Designing a minibinder for a DUF5872 domain-containing protein

Target, a DUF5872 domain-containing protein: MGYSWMSYASAAKHIPEAKRLRVSTVARSSGGFMGNYKRAGSSSKMNKRPLGRNTVGGKTWGQKREAFIKRHLAQYKKNKTERRWYALVMWAYKPGTKPSVKNKKSKRKTTKRSMTKNRPRSTRR

Starting binder, 65 residues: DIRRRVIRIIRRAKDRGKSNDDAIEMATKYLERARRRARGSRAGRRAVDDGFVLLYDIADLMFDD

Predicted starting complex, target first:
């Protein structure tokens, strides 16, 4: 249990604003993290809940959550934006106080950031 | 094939100039409909769940501010 869990109720309070910001659409869906968390009923059960209905493979929502948070928390720490904060909260992880609106310091340009550098397509850049 | 349809939805949306958010939303809506249709079918639910996992990976790669 590497990353603490918000309760479903606590995380779900943020769904309306995440929707307005169009963040975490999949996580907010009935088949996504939040929908599965609601059905699981507790973080303990969600942690053990199979990722798919497949009984092979062994991956759980807890394992998927851990991988997601590891990647996205690192990104959040580099640039604390509201969108990145909500992305983590929709996986029941609160990384700290929500960033202020004054985070509009220098608008990040869509410069190459090493996310996907070897492709001209937008999917990796 | 659920996974192929997810990819096709995303590709078509991007070809039409839709935003990443719009493309992801369109694929999510498809999967939610497919999930409802798969009620009572173990194989069907498994396929849809795998489609959601794929969409998560796609969305994570396409995520922007």
């Amino acid at each position: 249990m590497g990353y603490s869990w918000m309760s479903y109720a606590s995380a779900a309070k943020h769904i309306p604003e995440a929707k307005r910001l169009r963040v975490s659409t999949v996580a907010r869906s009935s088949g996504g993290f939040m929908g599965n968390y609601k059905r699981a009923g507790s973080s303990s059960k969600m942690n053990k809940r199979p990722l798919g209905r497949n009984t092979v493979g062994g991956k759980t929502w807890g394992q998927k959550r851990e991988a997601f948070i590891k990647r996205h928390l690192a990104q959040y720490k580099k640039n604390k934006t509201e969108r990145r904060w909500y992305a983590l909260v929709m996986w029941a992880y609160k990384p700290g106080t929500k960033p202020s609106v004054k985070n509009k310091k220098s608008k990040r340009k869509t410069t190459k950031r090493s996310m996907t550098k070897n492709r001209p397509r937008s999917t990796r850049r | 094939d659920i996974r192929r349809r997810v990819i096709r939805i995303i590709r078509r949306a991007k070809d039409r100039g839709k935003s990443n958010d719009d493309a992801i939303e369109m694929a999510t809506k498809y999967l939610e409909r497919a999930r409802r249709r798969a009620r009572g079918s173990r194989a069907g639910r498994r396929a849809v769940d795998d489609g959601f996992v794929l969409l998560y990976d796609i969305a994570d790669l396409m995520f922007d501010d």

All structures and binding changes here are computed, not measured, and reflect how a structure prediction model rates each variant's interface.

Step 1. After K14R+F52L+Y56R, the predicted interface is far less stable than that of the reference, the best design so far (here the starting binder). The model cannot place this variant reliably. Binder K14 has no steady contact to lose, but F52 rests on target G31, and Y56 lies against target V26, A27, G32, W61, K64 and W91 while hydrogen bonding to the F33 backbone. Arginine in this largely nonpolar pocket is a likely problem, though the mutations are not separated.

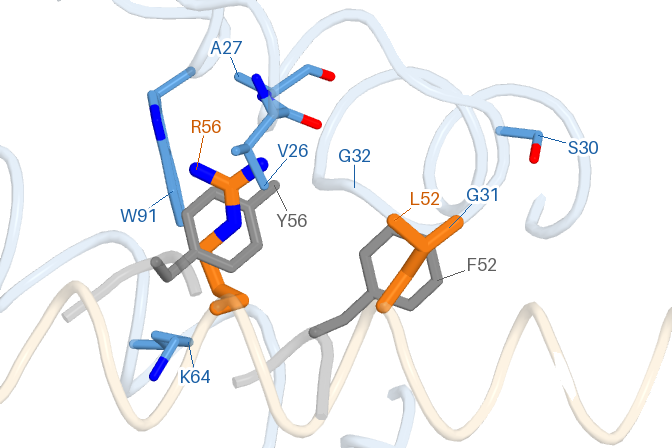
Y56R and F52L near target V26, G31, K64 and W91, with old side chains gray, new ones orange and target residues blue. The close-ups each come from a single predicted structure, whose polar contacts are dashed; the discussion ignores those that don't recur across predictions.

Step 2. Applied to the reference, R45M+F63W favors predicted binding, and both mutations are kept. In the binder's C-terminal tail, F63 touches target A87, whereas W63 lies against target R83 and R84. A broad indole ring suits the flanks of arginines, which may explain the gain. M45, in helix 3, only grazes target R53, but removing a positive charge near this basic target could also help.

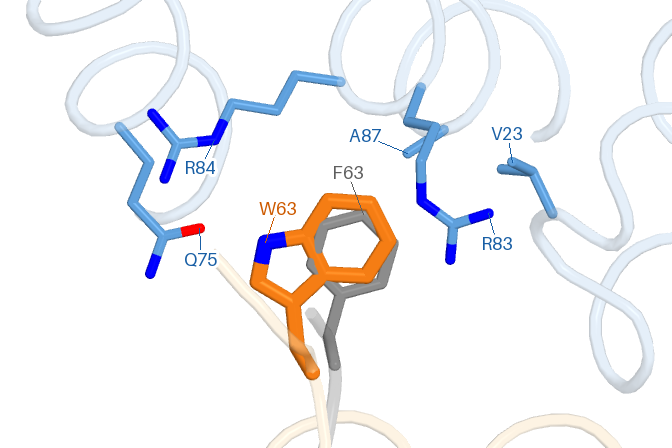
F63W with target Q75, R83, R84 and A87.

Step 3. The E32Y+Y56L+D65A variant is predicted to associate with the target far more readily, and becomes the reference. L56 gives up the tyrosine's backbone hydrogen bond but still meets target V26, A27, W61 and W91, a natural setting for leucine. Y32 keeps a hydrogen bond to the target S30 backbone and leans on S29, while A65 loses the salt bridge to target R84. Binder V53 and D60 now reach target W61 and F68, respectively. Helix 3 may be seated better, but no one mutation can be credited.

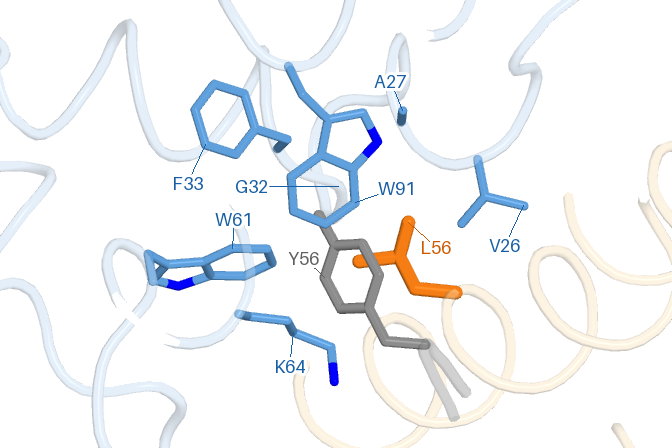
Y56L among target V26, A27, F33, W61 and W91.

Step 4. For E25T, the computed verdict is detrimental, and the reference stands. In helix 2, binder E25 forms a salt bridge with target R22. Threonine is short and neutral and merely brushes target T25, so the lost charge pair is the likely cost.

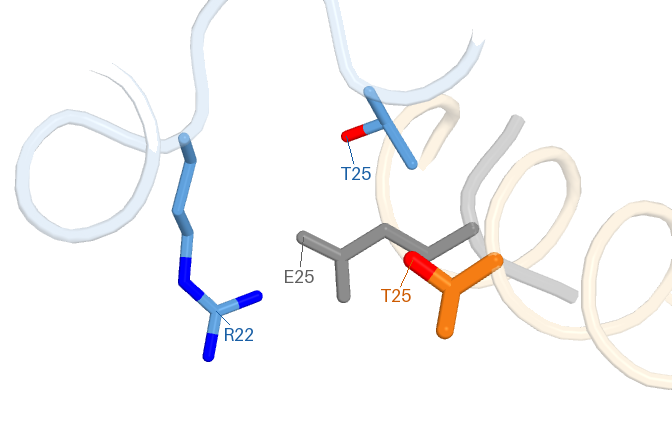
E25T beside target R22 and T25.

Step 5. Per the model, Y32F+D57M probably lowers affinity sharply, and is discarded. No reliable bound arrangement emerges. Phenylalanine lacks the hydroxyl of binder Y32, a residue that hydrogen bonds to the target S30 backbone, and methionine cannot replace the salt bridge from binder D57 to target K64. Either loss could matter.

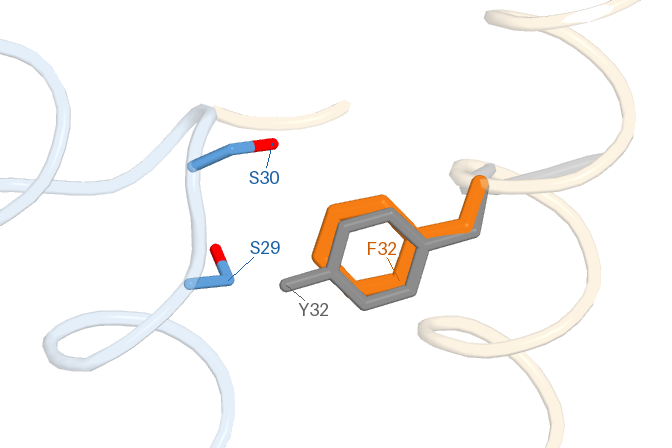
Y32F near target S29 and S30, with the variant overlaid on the reference pose.

Step 6. Compared with the reference, the binder carrying D57N shows a loss of predicted affinity, and is not kept. Asparagine has nearly the shape of aspartate and still hydrogen bonds to target K64, but the salt bridge is gone. This small chemical change suggests that the negative charge itself matters.

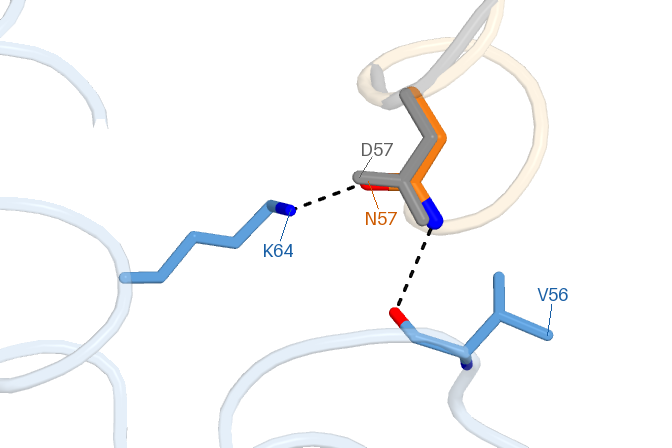
D57N with target V56 and K64.

Step 7. The modelled interface after I24P+V53I is about as stable as before, so the reference stays. Binder I53 rests on target W61 just as valine does. Binder I24 sits against target T25, while proline only skims T25 and V26. Proline often disturbs a helix, yet this pair carries no evident net cost.

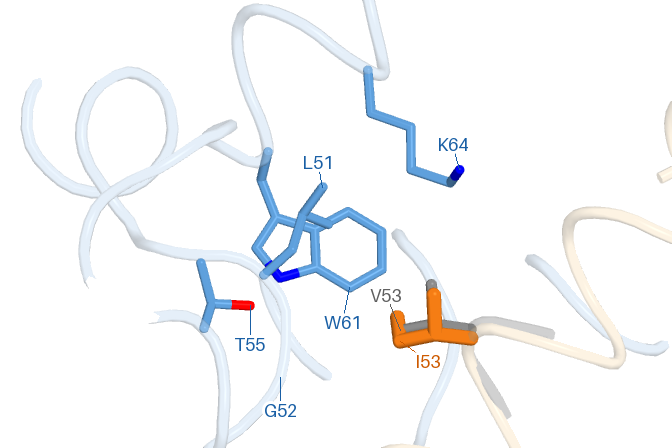
V53I near target L51, T55, W61 and K64.

Step 8. Applied to the reference, L56E+M62R disfavors predicted binding and is dropped. The binder shifts on the target. E56 contacts target V26, K64 and W91 and hydrogen bonds to the A27 backbone, but loses W61. The new bond probably does not repay the cost of placing a carboxylate in a nonpolar pocket. Binder position 62 makes no steady contact with either side chain.

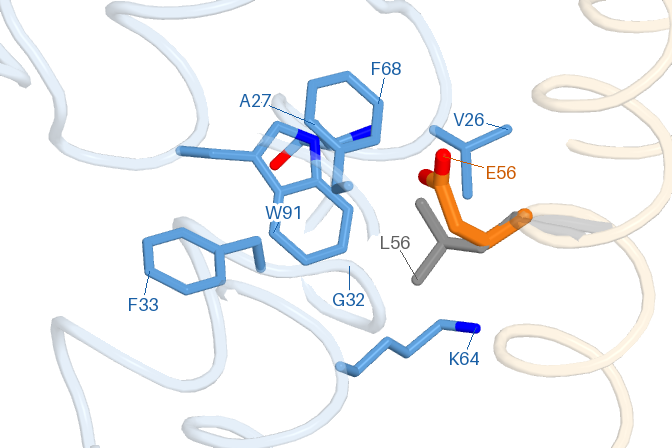
L56E among target V26, A27, K64 and W91.

Step 9. The W63R variant is expected to associate about as readily as the reference, which remains in place. In this reference, binder W63 lies against target H72, whereas arginine only grazes target V23 and S24. Binder R35 also loses a hydrogen bond to target S30, while L56 gains contact with target K64. These contacts do not clearly explain the tolerance.

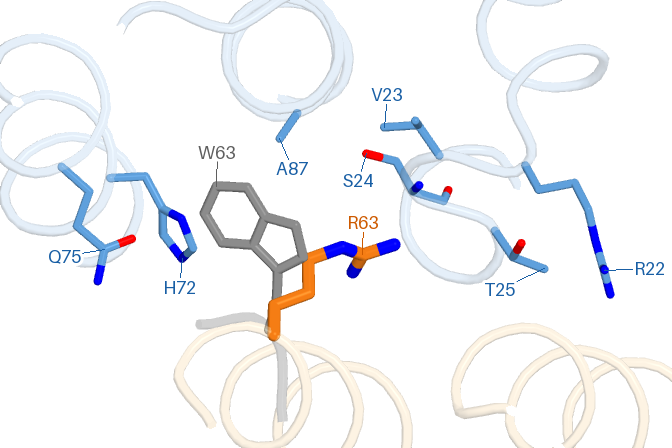
W63R with target V23, S24 and H72.

Step 10. For E25F+R46M+F52L, the computed verdict is strongly detrimental, and none is kept. The model finds no dependable placement. The mutations remove the charge that pairs with target R22, the ring on target G31, and an arginine close to the like-charged target R53. Step 4 already shows a cost to replacing E25. F52L also appears in step 1, which makes it suspect, but it is never tested alone.

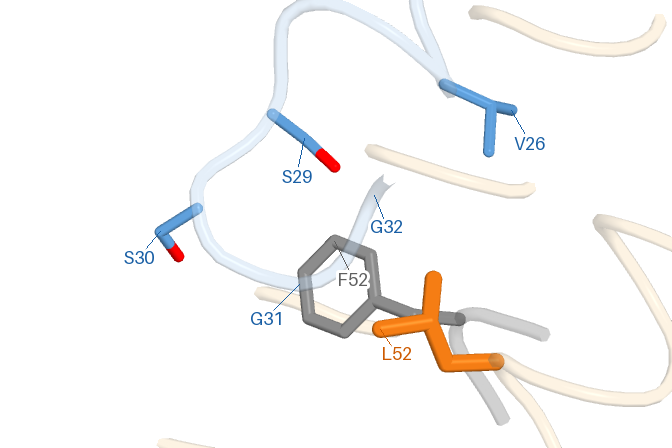
F52L near target V26, S30, G31 and G32.

Step 11. Per the model, D21W+D50L+D64E probably leaves affinity about unchanged, and the reference stands. W21 stays against target R22 and trades a salt bridge with R83 for a hydrogen bond to T25. L50 settles on target G52, and E64 loses the hydrogen bond to target Q75. The binder shifts, gaining contacts around target G52 and R53 but losing the bridge from its E25 to target R22. Gains and losses may simply cancel.

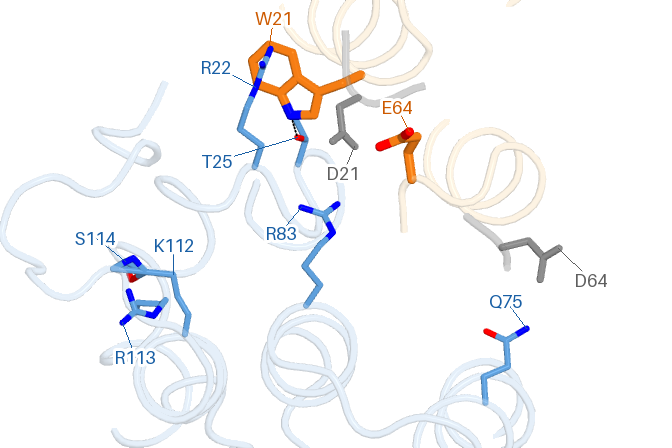
D21W and D64E with target R22, T25, Q75 and R83.

Step 12. Compared with the reference, the binder carrying I24Y shows a large loss of predicted affinity, and is set aside. Isoleucine sits against target T25, and with tyrosine the model has no confident complex. Since the compact proline is tolerated in step 7, the bulky ring may crowd this spot or disturb the binder's own packing.

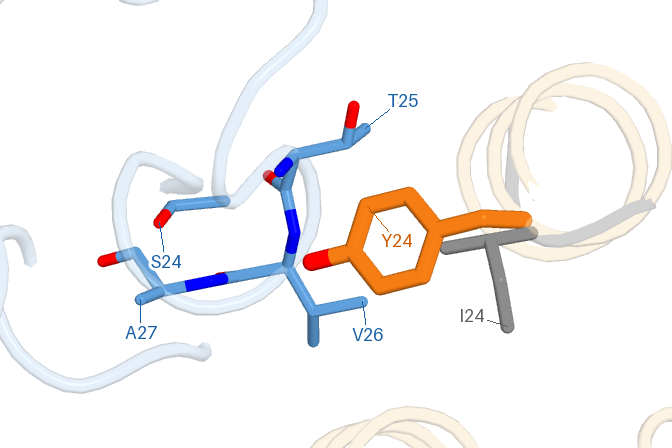
I24Y near target S24, T25 and V26, with the variant overlaid on the reference pose.

Step 13. The interface after Y32E is predicted to be more stable, and this variant becomes the reference. The restored glutamate gives up tyrosine's packing on target S29, but keeps the S30 backbone hydrogen bond and adds another to that serine. A carboxylate plausibly suits this polar loop better. Elsewhere, binder D50 and W63 gain hydrogen bonds to target N54 and Q75, respectively, while binder R35 loses its bond to S30. In hindsight, the gain in step 3 probably comes from Y56L, D65A or both.

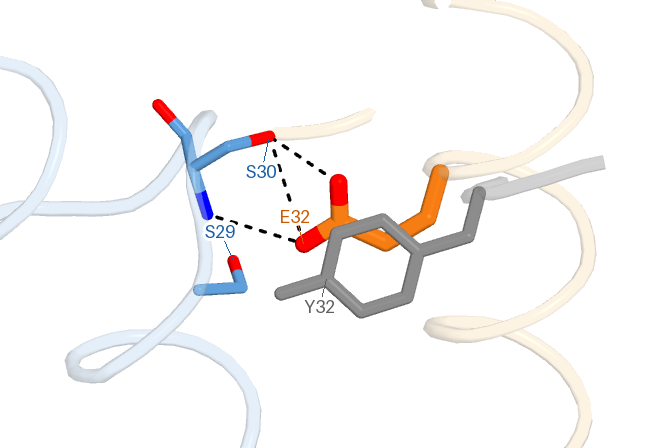
Y32E beside target S29 and S30.

Step 14. Applied to the reference, W63M disfavors predicted binding, so tryptophan stays. Binder W63 now touches target H72, R83, R84 and A87 and hydrogen bonds to Q75, while methionine hardly reaches R71. Losing those contacts is the likely cost. Arginine is tolerated in step 9, but against an earlier reference in which W63 is less engaged, so the value of the ring may depend on context.

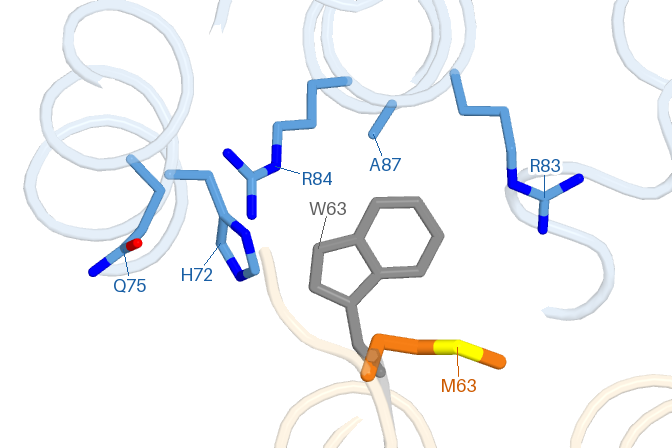
W63M with target H72, Q75, R83, R84 and A87.

Step 15. The L56E+W63M+A65D variant is predicted to associate less readily than the reference, and is not carried forward. The binder shifts, and E56 again hydrogen bonds to the target A27 backbone while losing W61. M63 finds target F68, H72 and A87 but lacks the bond to Q75. D65 restores the salt bridge to target R84, which apparently cannot offset the other changes.

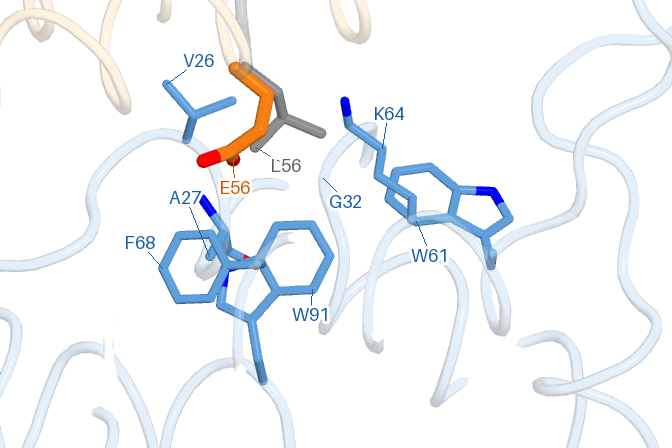
L56E among target V26, A27, W61, K64 and W91.

Step 16. For D57L+D60E, the computed verdict is strongly detrimental, and the reference is retained. Binder E60 preserves the salt bridge to target R71 and the hydrogen bond to H72. L57, however, has no steady contact, so the bridge to target K64 disappears. Together with step 6, this points to position 57, although the longer side chain at 60 may contribute.

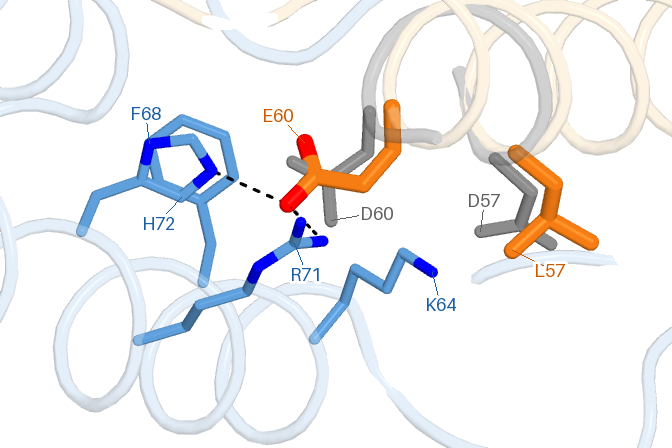
D57L and D60E with target K64, F68, R71 and H72.

Step 17. Per the model, L56Y+W63F probably lowers affinity greatly, and both are discarded. Each restores a starting residue. Y56 regains the hydrogen bond to the target F33 backbone and touches more target residues than leucine, but F63 has no steady contact, and binder E32 loses a hydrogen bond to target S30. The loss could arise at either position, so a longer contact list at one site is no assurance of a better design.

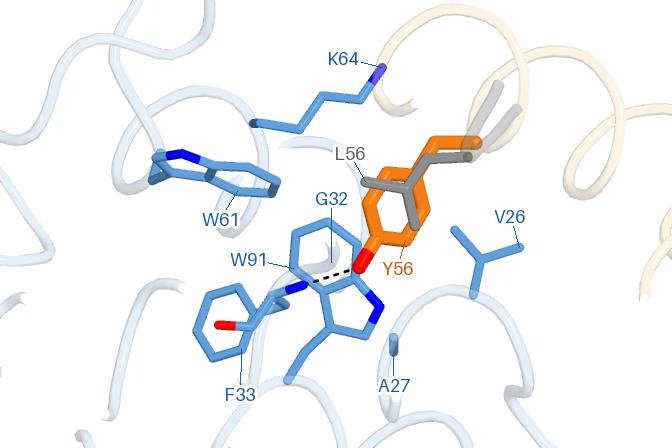
L56Y among target V26, A27, F33, W61 and W91.

The best design overall is that of step 13. It differs from the start by R45M+Y56L+F63W+D65A, and has a confidently modelled interface and far better predicted binding.

Final binder: DIRRRVIRIIRRAKDRGKSNDDAIEMATKYLERARRRARGSRAGMRAVDDGFVLLLDIADLMWDA

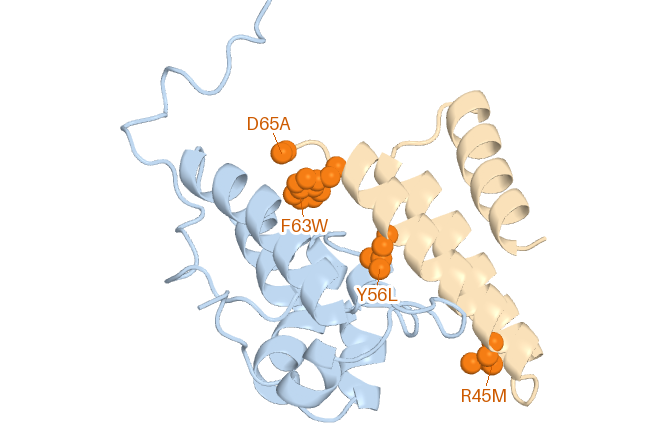
The whole final complex, with the target pale blue, the binder pale orange and side chains that differ from the start as orange spheres.

The predictions favor a nonpolar anchor surrounded by acidic partners for this basic target. In helix 3, leucine is preferred at binder position 56, in the pocket of target V26, A27, W61 and W91, supported by binder F52 on target G31 and binder L55 on target V26. In the tail, the predictions favor tryptophan at 63, against target H72, Q75, R83, R84 and A87, although arginine ties with it in one background.

Around these, they favor aspartate at 57 for target K64, glutamate at 25 for target R22, and glutamate at 32 for target S30. Binder D60 pairs with target R71 and H72, though it is never varied alone. Not every salt bridge is needed, since the best design does without the one from position 65.

The changes to avoid, by these predictions, are neutralizing position 57, threonine at 25, tyrosine at 24 and methionine at 63. A charged residue at 56 and leucine at 52 also look unfavorable, though that evidence comes only from combined mutations.